User: The target is RNA polymerase sigma factor SigX from Peptostreptococcaceae incertae sedis.

Target sequence: MKDPEILEIEFDKIYNTLWPKVYKFIYFRIRNEEEAKELTQEVFKRLYIQMEKDINDQKYTKSYIFTAAKHIVYDLWRRKGNKSEESLEELNQSGFDIEGKKDMIDERLILKQALNKLSKDEQDVINLRILIGYSVEETSKILNKPCGSIKSLQYRALQKLRKDLSKGGLLNGK

Starting minibinder: MDDFDLFTFLLILIAAAIEKQDGDDDDDSPEGRERRRRAVIEAMQERLPPEESERYAEALEPYLD

The two are predicted to dock like this:
Amino acid sequence: MKDPEILEIEFDKIYNTLWPKVYKFIYFRIRNEEEAKELTQEVFKRLYIQMEKDINDQKYTKSYIFTAAKHIVYDLWRRKGNKSEESLEELNQSGFDIEGKKDMIDERLILKQALNKLSKDEQDVINLRILIGYSVEETSKILNKPCGSIKSLQYRALQKLRKDLSKGGLLNGK
Amino acid sequence: MDDFDLFTFLLILIAAAIEKQDGDDDDDSPEGRERRRRAVIEAMQERLPPEESERYAEALEPYLD
């Protein structure tokens, strides 16, 4: 049986060090402060349970935590339906900011329109691969598509984005 | 956190992904991960003053490992 006092000391150290980073990762993908706090707490609850089971102390705690955070973000997006559309709605709301931010409003519209031109499959691949950060293999499993298809969708999506964002002046020298 | 802009965050990730694509590498190989890391750092430096880069680096940490 593990010494509960040692476990608490180790957990508290990890918690204080990594909580802000996990919260920022989740918050900037969900854009809901209260929900991001709740999900961050869930990540650390999962970590604590894992630490109780395996005192051998893996040393890749950071990798474990961010893997759990990725899964939690993806699960929430899946339950809310079309994740690409929710991300675009958040850009819309942010674009109402009037004051000397005219340049930002134009740029946000350009990005929104570029993303809307992507097919649903292309949007799903961009969200999983680029925004969340899943590997090609992980994305292949989630979408039930061969890895070659994931790579091809990503390539085509990025070429479309490159073209539209370059014309809008959002990409330097490209 | 309050100063963080989702638009800038997405643009950094997309610009980095576009730059990495030119490398023609395996996305998940060590070489591919290093190219992604470099592309993300470069995209941040092109779009953010140095003092703001640290704020975005924390949100981008999975891409910087």
């Amino acid at each position: 049986m593990k010494d509960p006092e040692i476990l608490e000391i180790e957990f508290d150290k990890i918690y204080n060090t990594l909580w802000p980073k996990v919260y920022k990762f989740i918050y900037f993908r969900i854009r809901n402060e209260e929900e991001a706090k709740e999900l961050t707490q869930e990540v650390f609850k999962r970590l604590y349970i894992q630490m109780e089971k395996d005192i051998n102390d893996q040393k890749y705690t950071k990798s474990y935590i961010f893997t759990a955070a990725k899964h939690i973000v993806y699960d929430l997006w899946r339950r809310k339906g079309n994740k690409s559309e929710e991300s675009l709605e958040e850009l819309n709301q942010s674009g109402f900011d009037i004051e000397g931010k005219k340049d930002m409003i134009d740029e946000r519209l350009i990005l929104k329109q570029a993303l809307n031109k992507l097919s649903k499959d292309e949007q799903d691949v961009i969200n999983l691969r680029i925004l969340i950060g899943y590997s090609v293999e992980e994305t292949s499993k989630i979408l039930n598509k061969p890895c070659g298809s994931i790579k091809s969708l990503q390539y085509r999506a990025l070429q479309k984005l490159r073209k539209d964002l370059s014309k809008g002046g959002l990409l330097n020298g490209k | 956190m309050d100063d963080f802009d989702l638009f800038t965050f997405l643009l950094i990730l997309i610009a980095a992904a576009i730059e990495k694509q030119d490398g023609d590498d395996d996305d998940d190989s060590p070489e591919g991960r290093e190219r992604r890391r470099r592309a993300v750092i470069e995209a941040m430096q092109e779009r953010l003053p140095p003092e703001e880069s640290e704020r975005y680096a924390e949100a981008l940490e999975p891409y910087l490992d």

Expert: All structures and outcomes here are computational predictions of the interface, not measurements.

User: What does L6Y+L13Y do?

Expert: It ranks lower than the start, which remains the incumbent. In binder helix 1, L6 rests against target R31 and L91, and L13 against I130 and L131. The tyrosines may be too bulky, but the candidate has no reliable placement to show it.

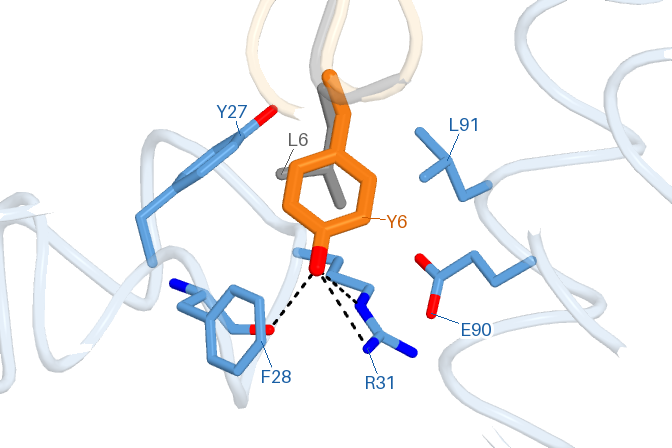
L6Y near target Y27, F28, R31 and L91, with the old side chain gray, the new one orange and target residues blue. Each close-up shows one of several predicted models, with close polar atoms joined by dashes; the text counts only contacts that most of the models share.

User: And L10Q+D27P?

Expert: The modelled interface improves, making this the incumbent. Q10 keeps the leucine's contact with target L131, while loop residue P27 gives up a salt bridge to target R129. Binder F9 and Y56 gain target F28, and binder I18 gains L171. Better seating may outweigh the lost bridge, though neither mutation is tested alone.

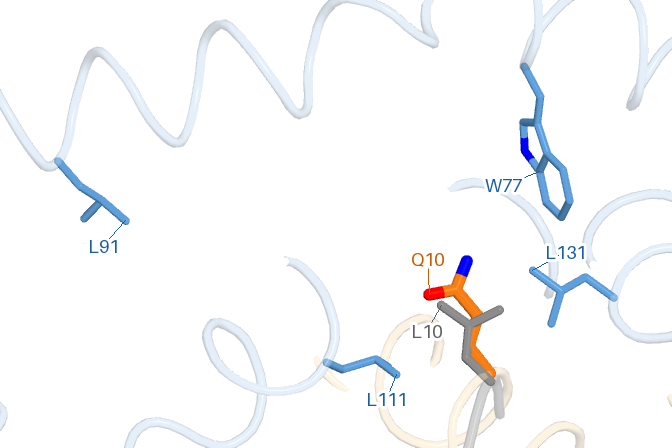
L10Q among target W77, L91, L111 and L131.

User: How does F4H+E19P fare?

Expert: It scores far below the incumbent. Binder F4 only grazes target R108 and E19 has no lasting partner, so contacts explain little. Proline may disrupt helix 1, though the new complex is too uncertain to tell.

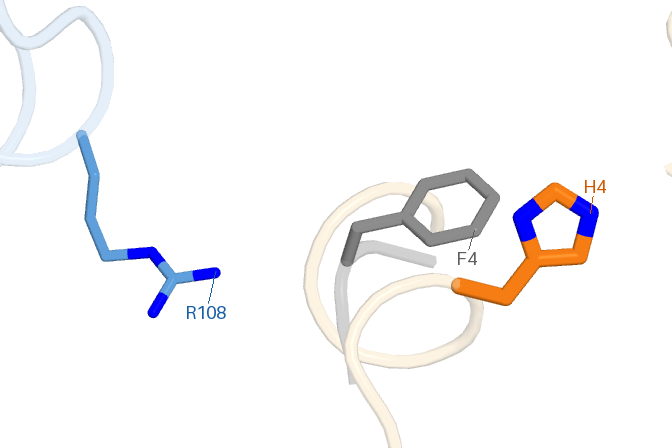
F4H overlaid on the earlier pose, beside target R108.

User: What about I18Y+Y63F?

Expert: This is computed to be strongly unfavorable, with no dependable binding arrangement. Binder I18 nestles among target L158, L161, R162 and L171, where tyrosine may not fit. Binder Y63 hydrogen-bonds to the target's I130 backbone, and phenylalanine lacks its hydroxyl. Either could be responsible.

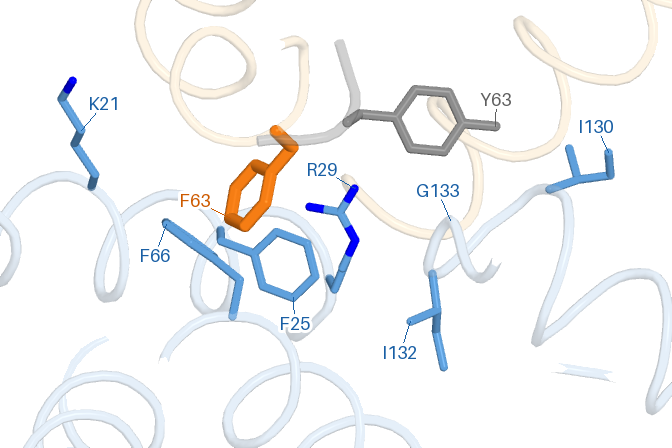
Y63F overlaid on the earlier pose, near target F25, I130 and G133.

User: What comes of D3M+P62M?

Expert: The ranking is essentially unchanged, so the incumbent stays. Binder position 3 loses only a faint touch on target R108. In the tail loop, M62 keeps proline's contact with target F25 but not F66, suggesting some tolerance there.

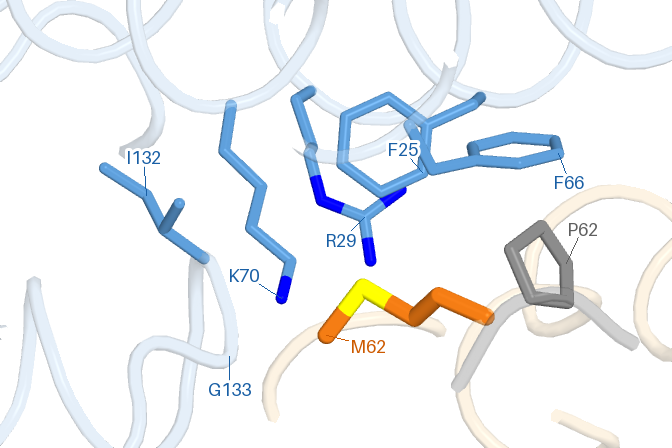
P62M near target F25 and F66.

User: And P27D+R47V?

Expert: It ranks lower. The restored binder D27 finds no stable partner, and V47 in helix 2 loses arginine's hydrogen bond to the target's L170 backbone. The binder shifts, with its D25 and D26 replacing D28 in bridging to target R129. Valine cannot make arginine's side-chain bonds, which may contribute.

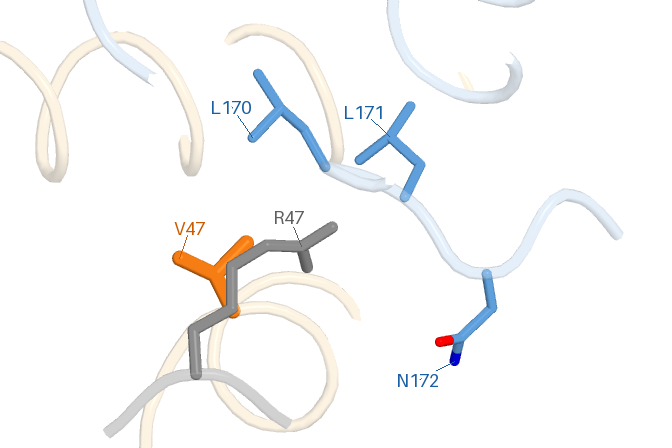
R47V near target L170, L171 and N172.

User: What happens with F9H+R47Q?

Expert: The modelled interface deteriorates sharply, and the binder's placement becomes uncertain. Binder F9 lies against target F28 and R29, which smaller, more polar histidine may cover poorly. Glutamine lacks the reach and charge of binder R47. Both replacements of that arginine accompany a decline, but each comes with another mutation.

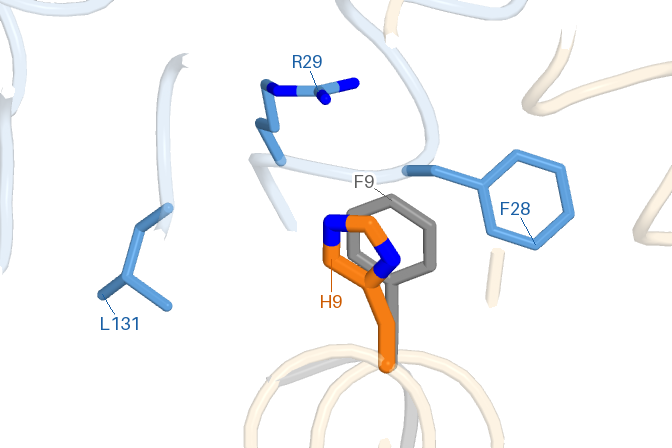
F9H overlaid on the earlier pose, near target F28, R29 and L131.

User: How about G23E+R36F?

Expert: This scores above the incumbent and replaces it. Neither new residue holds a target contact, but F36 removes a positive charge in helix 2 near target R129, plausibly easing repulsion. Binder F4 gains target R31, binder L13 regains I130, and binder D22 bridges to R162.

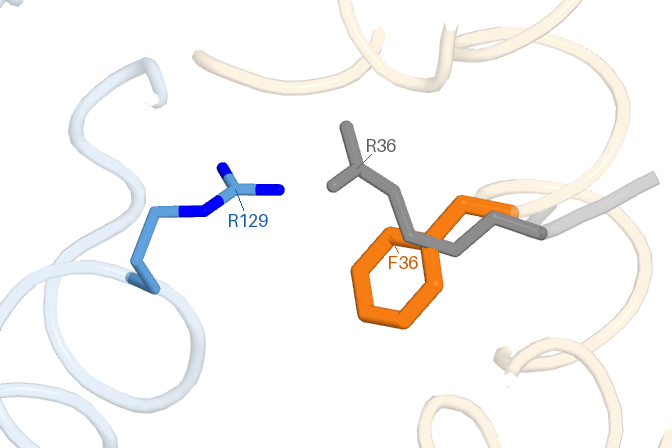
R36F near target R129.

User: What does D2Y+D65H do?

Expert: It ranks about level, and the incumbent stands. At the binder's ends, Y2 newly brushes target Y27, while position 65 trades a glancing contact with target K62 for one with S63. Such marginal contacts seem to matter little.

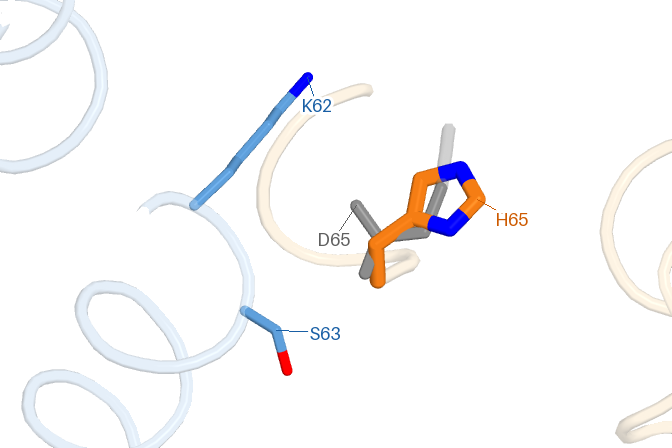
D65H near target K62 and S63.

User: And Q10W+I14W?

Expert: The pair is expected to reduce affinity. Binder W10 still meets target L131, and W14 keeps L161 while exchanging L131 for L111, L115 and I126. However, binder F4 loses target Y27 and R31, and binder F9 loses R29. The large rings may fill this hydrophobic patch at the cost of displacing the start of helix 1.

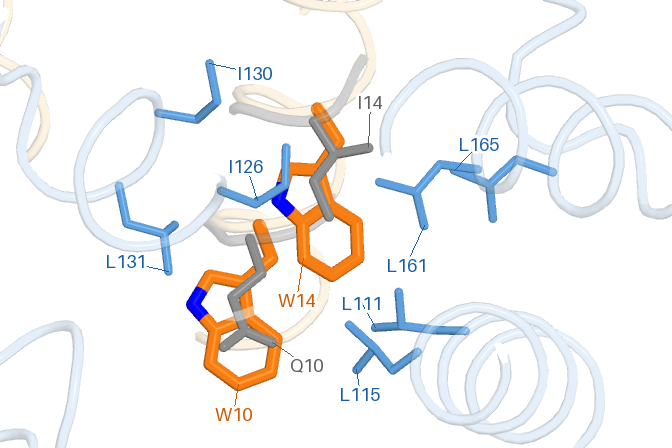
Q10W and I14W among target L111, L115, I126, L131 and L161.

User: What about D28F+E58Q?

Expert: It scores below the incumbent. In its loop, binder D28 bridges to target R129, contacts S135 and hydrogen-bonds to the V136 backbone; phenylalanine merely leans on R129. In helix 3, Q58 loses glutamate's salt bridge to target K24. Both basic partners probably prefer an acid opposite them.

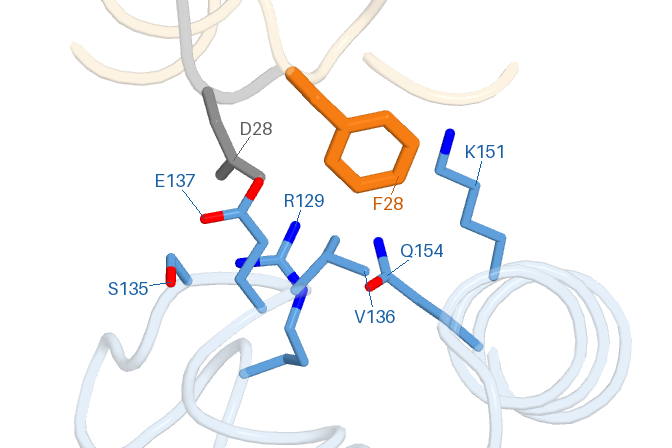
D28F near target R129, S135 and V136.

User: How does F7E+I18S fare?

Expert: It is computed to be unfavorable. Binder F7 spans target E107, R108 and L111, whereas glutamate keeps only R108. Binder S18 retains a backbone hydrogen bond to target R162 but loses L158 and L161. Binder L11 and I14 pick up target L111, apparently too little to replace the lost hydrophobic packing.

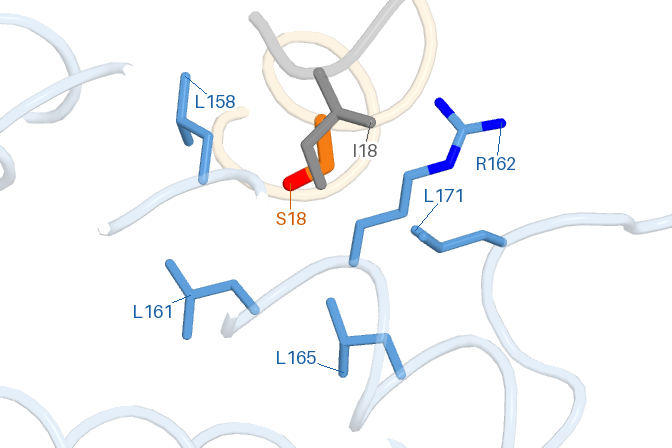
I18S near target L158, L161, R162 and L171.

User: And F4Y+R55Q?

Expert: The modelled interface is neither clearly better nor worse, so neither mutation is kept. Binder residue 4 moves from target Y27, F28 and R31 to M104, and residue 55 still just grazes F28. Binder D3 gains a salt bridge to target R108 as binder D22 loses one to R162, perhaps an even trade.

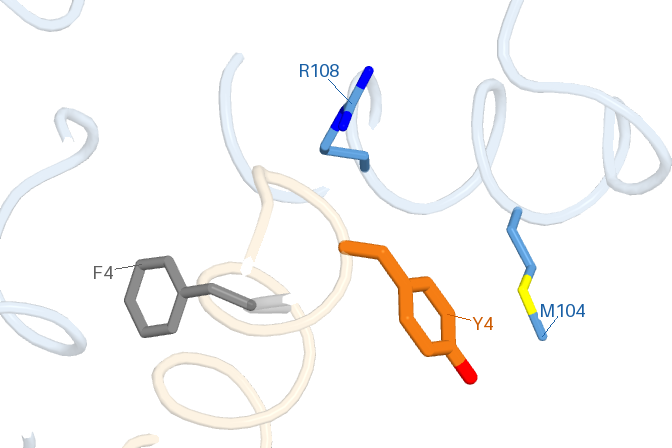
F4Y near target M104 and R108, with the old binder overlaid on the new pose.

User: What comes of D2P+M44A?

Expert: It ranks higher and becomes the incumbent. Binder P2 gains a backbone hydrogen bond to target Y27, while position 44 in helix 2 has no lasting target contact before or after. Proline might steady the start of helix 1, but binder L13, Y56 and Y63 all lose interactions, so contacts do not readily explain the gain.

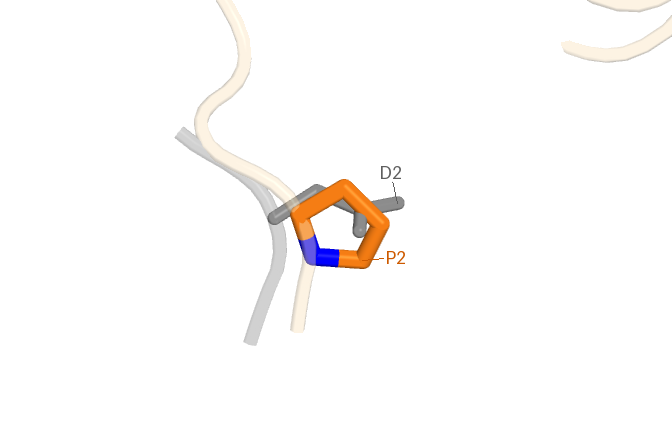
D2P, with no target residue close enough to draw.

User: What happens with D22L+E61R?

Expert: The modelled interface deteriorates. Binder L22 packs against target Y155, L158, Q159 and R162, where aspartate made little contact. But binder R61 loses glutamate's salt bridge to target K21, and the binder shifts, breaking its I18 backbone bond to target R162. Reversing the charge beside a lysine may cost more than the leucine adds.

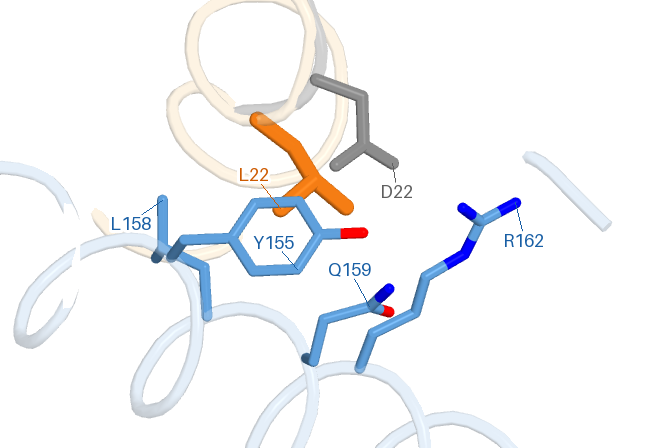
D22L near target Y155, L158, Q159 and R162, with the old binder overlaid on the new pose.

User: How about A15L+A59G?

Expert: This is expected to enhance affinity, and it takes over as incumbent. In helix 1, L15 packs against target L171, which alanine scarcely reached. In helix 3, G59 loses target F28 but keeps its backbone hydrogen bond to R29. Binder R47 switches from the target's L170 backbone to a salt bridge with E107. The added hydrophobic contact plausibly helps, though the mutations are not separated.

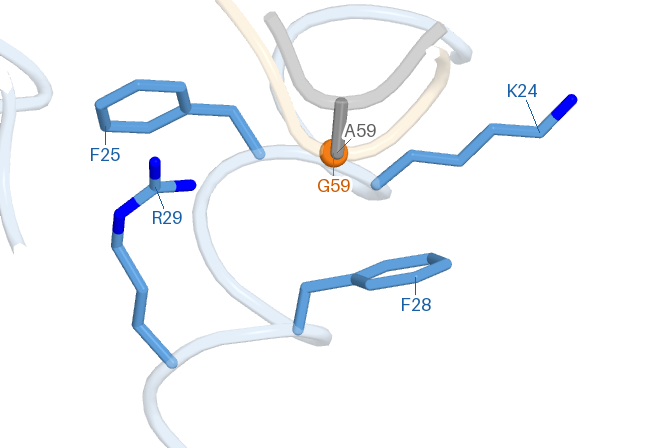
A59G near target K24, F25, F28 and R29.

User: Which design is best overall, and what does this target want?

Expert: The best carries D2P+L10Q+A15L+G23E+D27P+R36F+M44A+A59G. It ranks far higher than the start, with a confidently predicted interface.

Final sequence: MPDFDLFTFQLILILAAIEKQDEDDDPDSPEGRERFRRAVIEAAQERLPPEESERYAEGLEPYLD

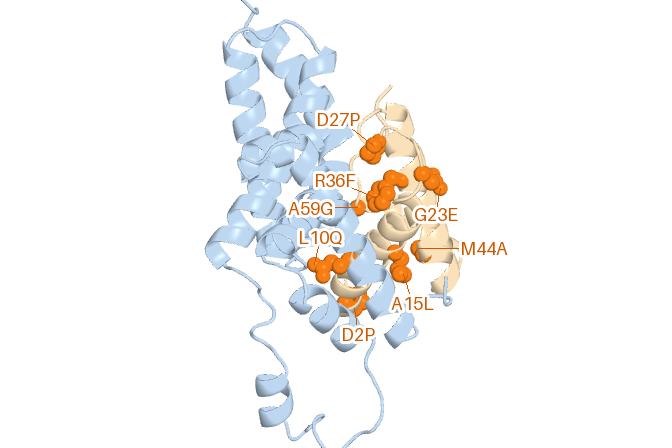
The final complex, with the target pale blue, the binder pale orange and side chains changed from the start as orange spheres.

The predictions favor a largely hydrophobic helix 1. Binder F7 covers target R108 and L111, and binder F9 covers F28 and R29. Medium aliphatic side chains at binder positions 13, 14, 15 and 18 meet target I130, L131, L158, L161 and L171, while position 10 accepts glutamine.

Around this core, they favor complementary charges: acids at binder positions 28, 58 and 61, facing target R129, K24 and K70 (earlier K21), and arginine at 47, facing target E107.

Since all mutations come in pairs, individual effects remain inferences. The predictions argue against large aromatics replacing helix 1's aliphatic residues, proline within that helix, polar replacements at binder positions 7, 9 and 18, removal of those acids, and a positive charge near target R129.